# A two-helix minibinder against a plant ClpS domain

The binder covers a mostly helical surface of an adaptor protein ClpS core domain-containing protein from flowering plants (Mesangiospermae). Valine and methionine side chains form a nonpolar patch there, bordered by charged residues.

Target sequence: MHSSPPRNLQYQDRRKSQKRKSKKMAPPYRVILHNDNFNKREYVVQVLMKVIPGMTVDNAVNIMQEAHINGLAVVIVCAQADAEQHCMQLRGNGLLSSVEPDGGGC

Starting binder sequence: MSFLEMLEEEQDDFFEFVLSILEEIKKTYPGPEAEKIQQEVFELFIDFNKLFDELIAEEEKKEAAQ

The predicted pose of the binder on its target:
Amino acid sequence: MHSSPPRNLQYQDRRKSQKRKSKKMAPPYRVILHNDNFNKREYVVQVLMKVIPGMTVDNAVNIMQEAHINGLAVVIVCAQADAEQHCMQLRGNGLLSSVEPDGGGC
Amino acid sequence: MSFLEMLEEEQDDFFEFVLSILEEIKKTYPGPEAEKIQQEVFELFIDFNKLFDELIAEEEKKEAAQ
């Protein structure tokens, strides 16, 4: 009697393919922006808006300011492949960026 | 303070002013409308900021020629 659950969970489009809702199968990664002294603040905001999908001016400004104040800020949390692509695009525009597992360690 | 240093300081002050405007928009309008208006303001800022960049570049060229 361990057949699959009723069909409904397989085809609910939002997250509804069972695999897409299970974050346990693809751990999220976070894209980090590091503070730098080379780029003007308005340029950092422009790059964030250009590179990161769905980035608003308000979010980009907050990220830029947090990196300035705290030395780093989380830009976005997403699947590893997307995070690596975003990091490469940020670096390609001259920003200091890295990727790490979100929720790491143990 | 050199004129180049003054231009760079004025450019930074202008960005600070724009940030204050963006914050006021956020307080004044509902989220989706605020996002739209902030985007428009930031685009105008970028276009205007190019004038500061041009003035700074011209002053840098003038100082390098001395």

At one end of the site lie target K40, R41 and E42. Target V45, M49, V57 and V61 form the nonpolar patch, and the other end holds the target's M55–T56 loop and D58. Residues not marked as the target's belong to the binder.

All structures and effects are computed rather than measured, with each outcome resting on how a structure prediction model scores the interface. Each design is compared with the parent sequence, meaning the best one so far.

## The nonpolar patch and neighboring loop

Design 1 combines E16W, K26Y and F42L, and it underperforms badly in silico. In the parent sequence, E16 and K26 form salt bridges with target R41 and D58, while F42 rests on target V45, Q46, M49 and V57. The replacements remove both charges and shrink a central side chain. The variant cannot be placed reliably, so its contacts are unknown, and it is dropped.

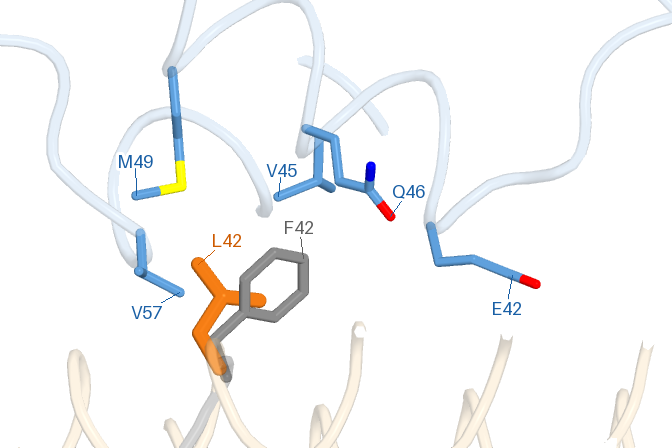
F42L overlaid on the parent pose near target V45, M49 and V57, with the old side chain gray, the new one orange and target residues blue. These views use one predicted model apiece and draw its polar contacts as dashes; the text follows the consensus of the predictions, so the two can differ.

With Q39R, I46L and D53N in design 2, predicted binding is improved. Where Q39 only grazes the target, R39 lies against target M49 and hydrogen bonds to the backbone of target M55. Arginine's long stem and hydrogen-donating tip plausibly suit this boundary between patch and loop, though its effect is not isolated. L46 keeps the contact with target Q46, and N53 has no stable partner. This becomes the parent sequence.

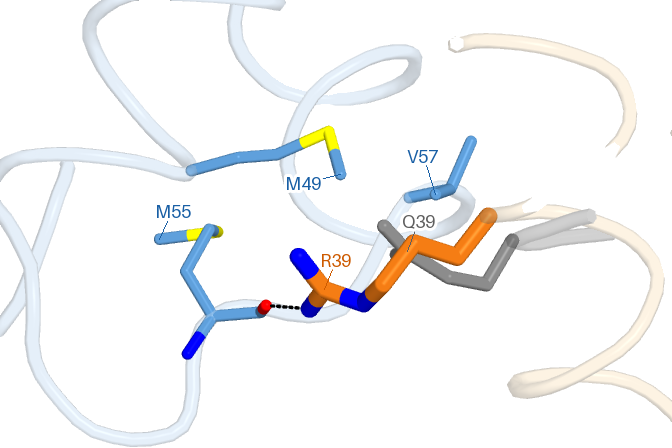
Q39R beside target M49, M55 and V57.

Design 3, carrying E35Q, R39E and F45L, is inferior by the score and is not kept. Q35 still touches target T56 but loses a hydrogen bond to the backbone of target V57. E39 lies on target M49 and V57, yet its carboxylate cannot donate a hydrogen bond to target M55. L45 hardly reaches target E42. The lost backbone bonds may contribute to the decline.

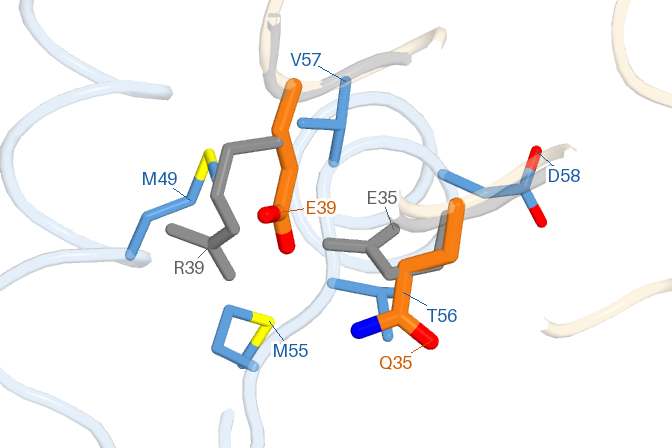
R39E and E35Q with target M49, M55, T56 and V57.

Design 4 pairs E16Q with L19D and is strongly disfavored by the calculation. No dependable binding geometry emerges. Glutamine cannot keep the salt bridge from E16 to target R41, and aspartate puts a charge where L19 covers nonpolar target V61. Either change could be costly, and the parent sequence stands.

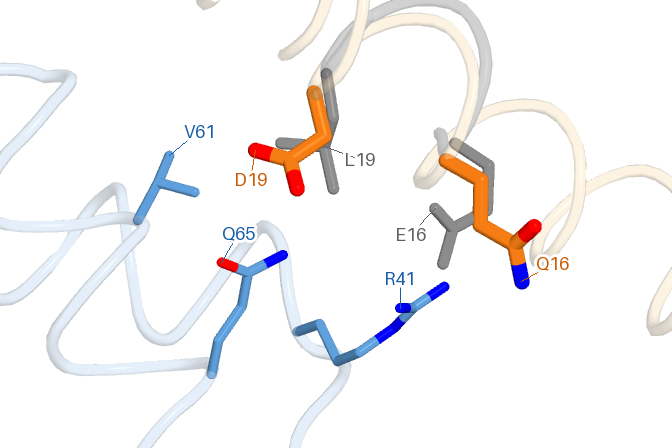
L19D and E16Q overlaid on the parent pose near target R41, V61 and Q65.

## Around target R41 and E42

Design 5 introduces Q11H, E16D and N49L, and it outperforms the parent sequence in silico. H11 turns a marginal contact into packing against target K40 and a hydrogen bond to target E42. The shorter D16 keeps the salt bridge to target R41, while L49 trades a hydrogen bond with target E42 for packing.

Nearby, D12 gains a backbone hydrogen bond with target R41, and N53 bonds to target E42, although F42 leaves target Q46 and F45 leaves target E42. The richer polar network may explain the gain. All three replacements are carried forward.

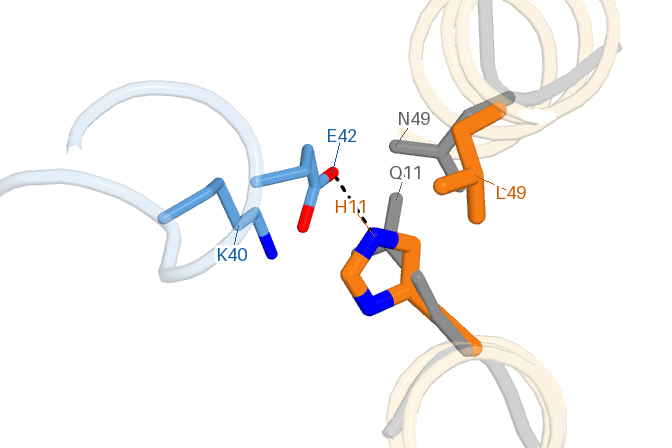
Q11H and N49L around target K40 and E42.

In design 6, D16L and F42W leave predicted binding greatly reduced, and neither is kept. L16 gives up the salt bridge to target R41 and finds no substitute. W42 retains the nonpolar contacts and reaches target E42, but D12 loses its backbone bond, R39 comes off target M49 and L46 comes off target E42. The lost charge and crowding by the larger ring are both possible causes.

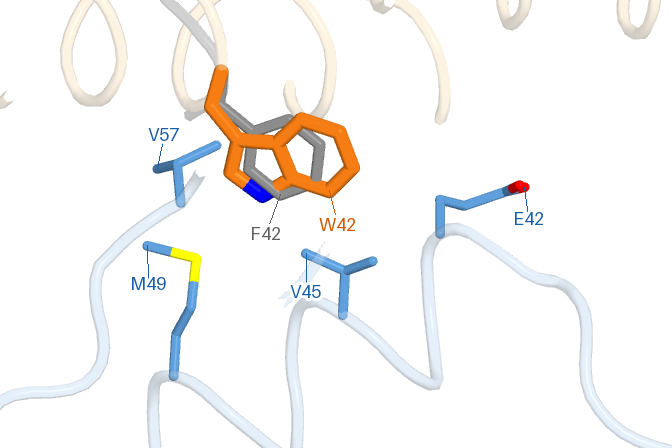
F42W among target E42, V45, M49 and V57.

Design 7, with D12N and F15R, is far inferior by the score and is discarded. F15 lies against target R41, E42 and M64, whereas R15 brings a positive charge close to target R41, suggesting repulsion. N12 lacks the backbone bond with target R41 and only brushes target K40. The binder shifts, and N53 loses its bond to target E42.

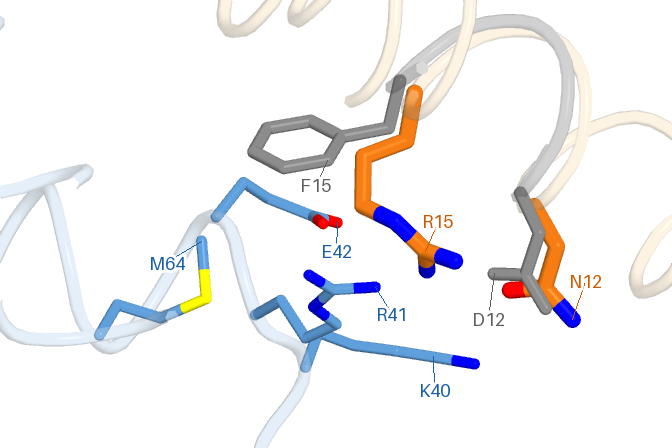
F15R and D12N near target K40, R41, E42 and M64.

## The rims and center of the site

Design 8 makes E35D and Q38M, and predicted binding is essentially unchanged. D35 touches target T56 as E35 does, while position 38 exchanges contact with target V57 for contact with target D58. This looks like an even trade, and the parent sequence is retained.

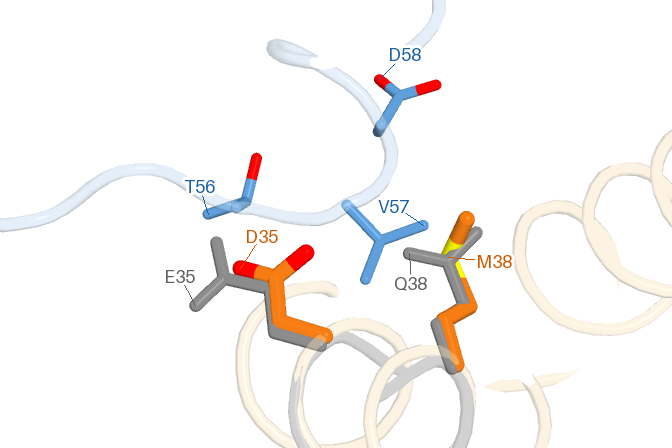
Q38M and E35D beside target T56, V57 and D58.

The set H11Y, L46T and N53Q in design 9 is computed to be highly unfavorable. Y11 and Q53 both keep hydrogen bonds to target E42, T46 still meets target E42 and Q46, and F42 regains target Q46. The contacts do not explain this result, and the set is dropped.

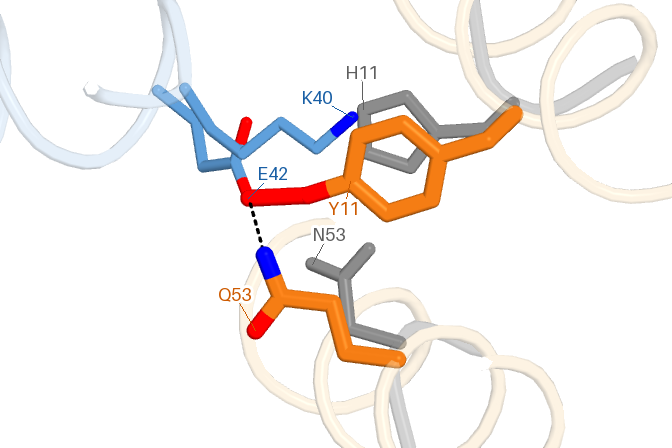
H11Y and N53Q with target K40 and E42.

Design 10 carries L22W and L49Y and underperforms by a wide margin in silico. W22 covers target V57 and V61, which L22 scarcely reaches, and Y49 stays on target E42. Meanwhile F42 loses target V57 and picks up target Q46, so the added bulk may displace existing packing. Both leucines stay.

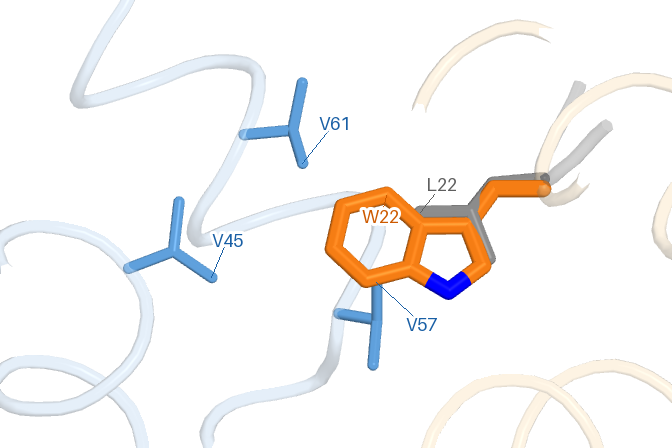
L22W near target V45, V57 and V61.

The calculation strongly disfavors design 11, which combines F15V, E35Q and F42N. The complex is too uncertain for new contacts to be read. Valine shortens the side chain lying along target R41, glutamine removes a charge beside target T56, and asparagine offers a small polar group to target V45, M49 and V57. Lost nonpolar coverage is a reasonable explanation, and nothing is carried forward.

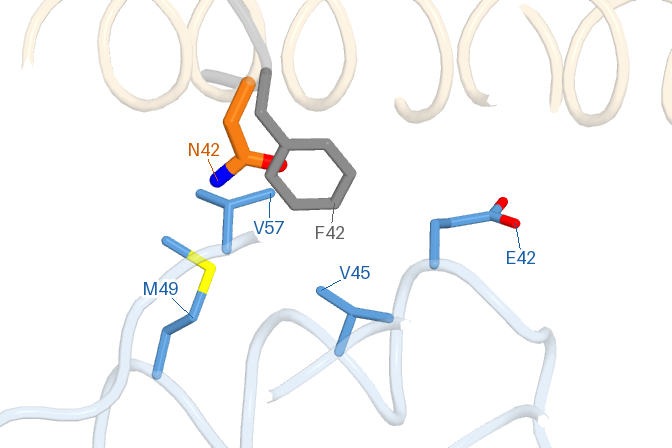
F42N overlaid on the parent pose among target E42, V45, M49 and V57.

Design 12, with R39F, F42L and L49F, is about level by the score and does not displace the parent sequence. F39 keeps target M49 and V57 covered without bonding to target M55, L42 retains only target V57, and F49 stays on target E42. E35 gains a bond to the backbone of target V57. That bond or the new rings may offset the losses, so neither R39 nor F42 is indispensable in this combination.

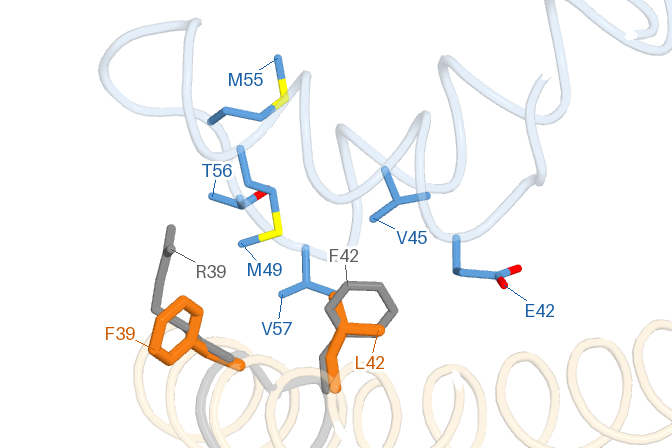
F42L and R39F with target V45, M49, M55 and V57.

## Around target V57, D58 and V61

With L19H, K26E and L46A in design 13, predicted binding is sharply reduced. H19 still meets target V61 but is more polar, and A46 barely reaches target Q46 and loses target E42. E26 replaces the salt bridge to target D58 with a likely repulsion. Small gains elsewhere, including E23 moving away from target D58, apparently fail to compensate. The parent sequence stays.

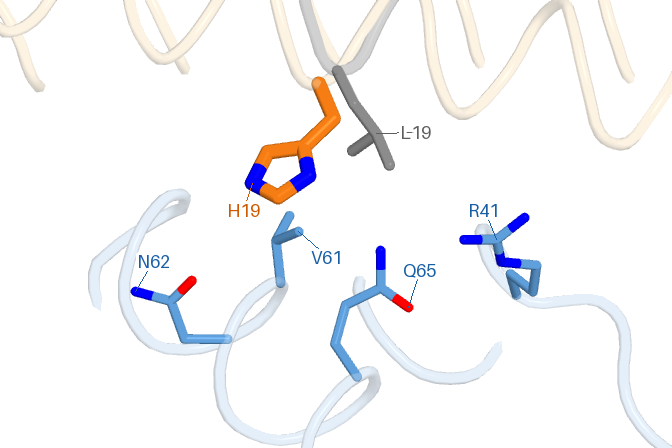
L19H near target R41, V61, N62 and Q65.

Design 14 joins Q38Y to R39V and is computed to be very unfavorable. Y38 spans target V57 and D58, but the short V39 loses both target M49 and the bond to target M55. F42 also leaves target M49. Uncovering this methionine may outweigh the tyrosine's added contact, and the pair is set aside.

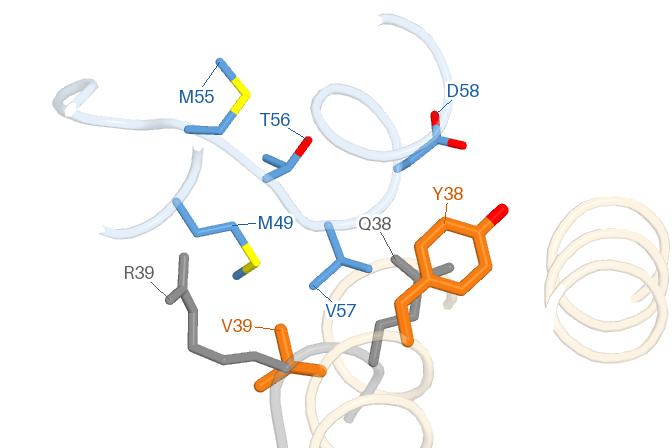
R39V and Q38Y beside target M49, M55, V57 and D58.

Design 15, carrying Q38M and F45S, is superior by the score and becomes the parent sequence. The flexible M38 keeps target V57 and adds target D58, while E35 now rests on target V57 and bonds to its backbone. Position 45 has no lasting target contact before or after. Closer packing around target V57 may help, but Q38M gives no gain alongside E35D in design 8, so it cannot take sole credit.

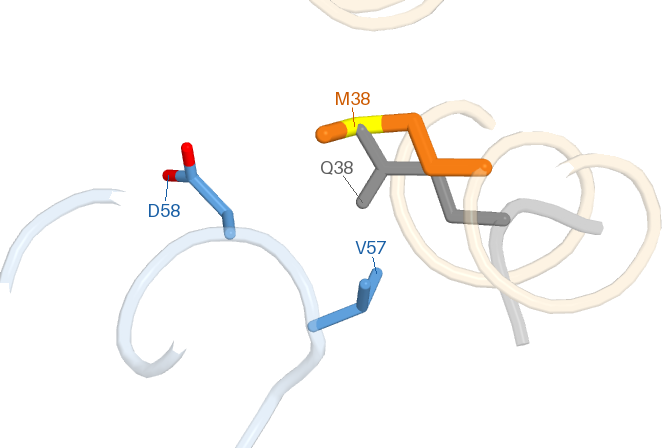
Q38M with target V57 and D58.

Design 16 introduces D16P and R39Y and greatly underperforms in silico, so neither is adopted. P16 loses the salt bridge to target R41, and the hydrogen bonds made by H11, D12 and N53 disappear too, consistent with proline disturbing the first helix. Y39 stays on target M49 but lacks the bond to target M55.

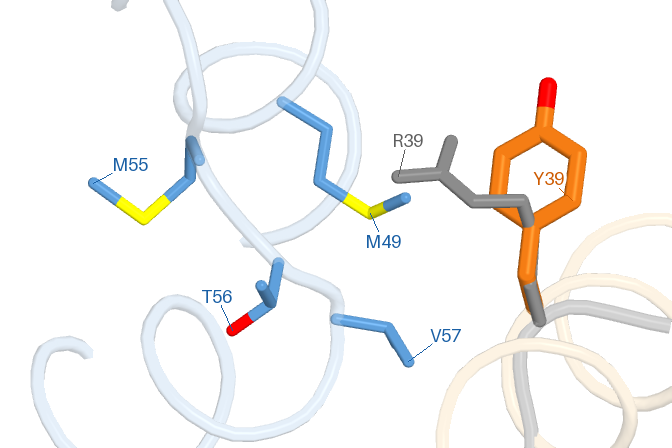
R39Y near target M49, M55, T56 and V57.

For E35D and L44A in design 17, predicted binding is about unchanged. The shorter D35 loses its packing and backbone bond with target V57 and only skims target T56, which suggests that those contacts add little. Neither L44 nor A44 engages the target consistently. The parent sequence is kept.

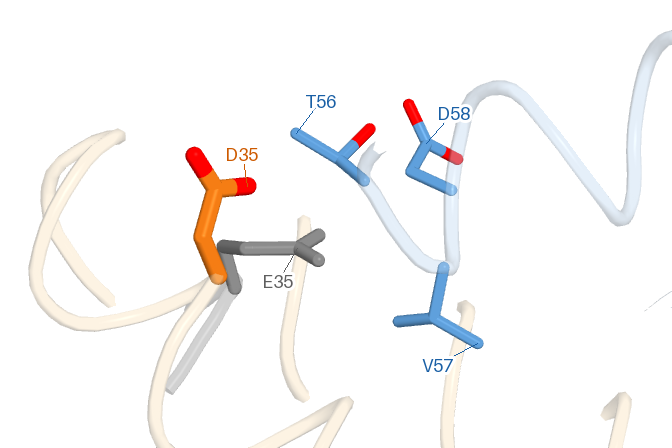
E35D beside target T56, V57 and D58.

Design 18 combines F15K with K26Y and is heavily disfavored by the calculation. No trustworthy pose results. Lysine would put a positive charge where F15 lies against target R41, and tyrosine cannot reproduce the salt bridge from K26 to target D58. Their effects cannot be separated, and both are dropped.

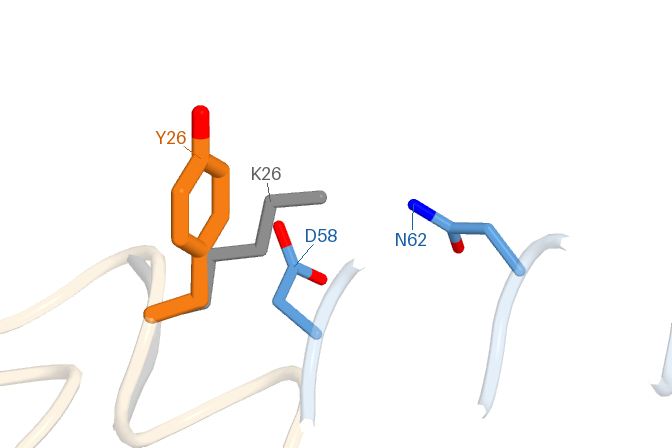
K26Y overlaid on the parent pose near target D58 and N62.

## The whole interface

Design 15 is the best overall, far superior to the start by the score and with a confidently predicted interface. It carries Q11H, E16D, Q38M, Q39R, F45S, I46L, N49L and D53N.

Final binder sequence: MSFLEMLEEEHDDFFDFVLSILEEIKKTYPGPEAEKIMREVFELSLDFLKLFNELIAEEEKKEAAQ

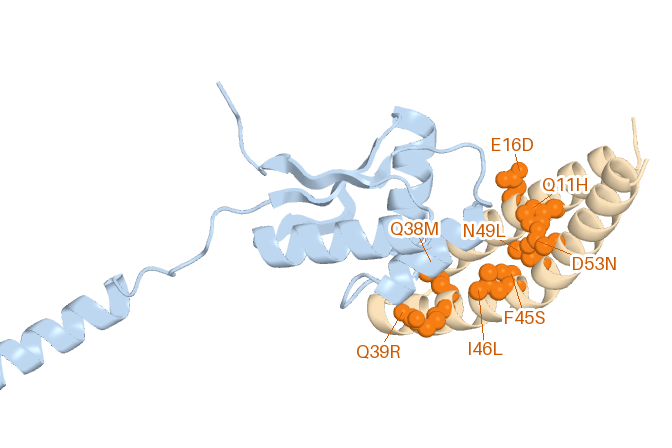
The final complex, with the target pale blue, the binder pale orange and side chains that differ from the start as orange spheres.

The predictions favor a nonpolar center flanked by complementary charges, although every replacement is tested alongside others, so individual preferences are inferred. The center uses F15 along target R41, L19 on target V61, and F42 on target V45, M49 and V57. On the flanks, an acid at position 16 pairs with target R41, and K26 pairs with target D58.

Around target E42, the favored arrangement combines hydrogen bonds from H11 and N53 with packing from L46 and L49, while D12 bonds to neighboring target R41. Near the loop, it places M38 over target V57 and R39 across target M49 to the backbone of target M55. Phenylalanine at 39 is tolerated together with L42 and F49, and positions 35, 44 and 45 appear to allow smaller side chains.

The predictions disfavor designs that remove either flanking salt bridge, put a positive charge at 15 or a negative one at 26, or bring polar side chains to 19, 42 or 46. Designs with tryptophan at 22 or 42, or proline at 16, also fare poorly, and an added contact seems to offer little when it disrupts the contacts around it.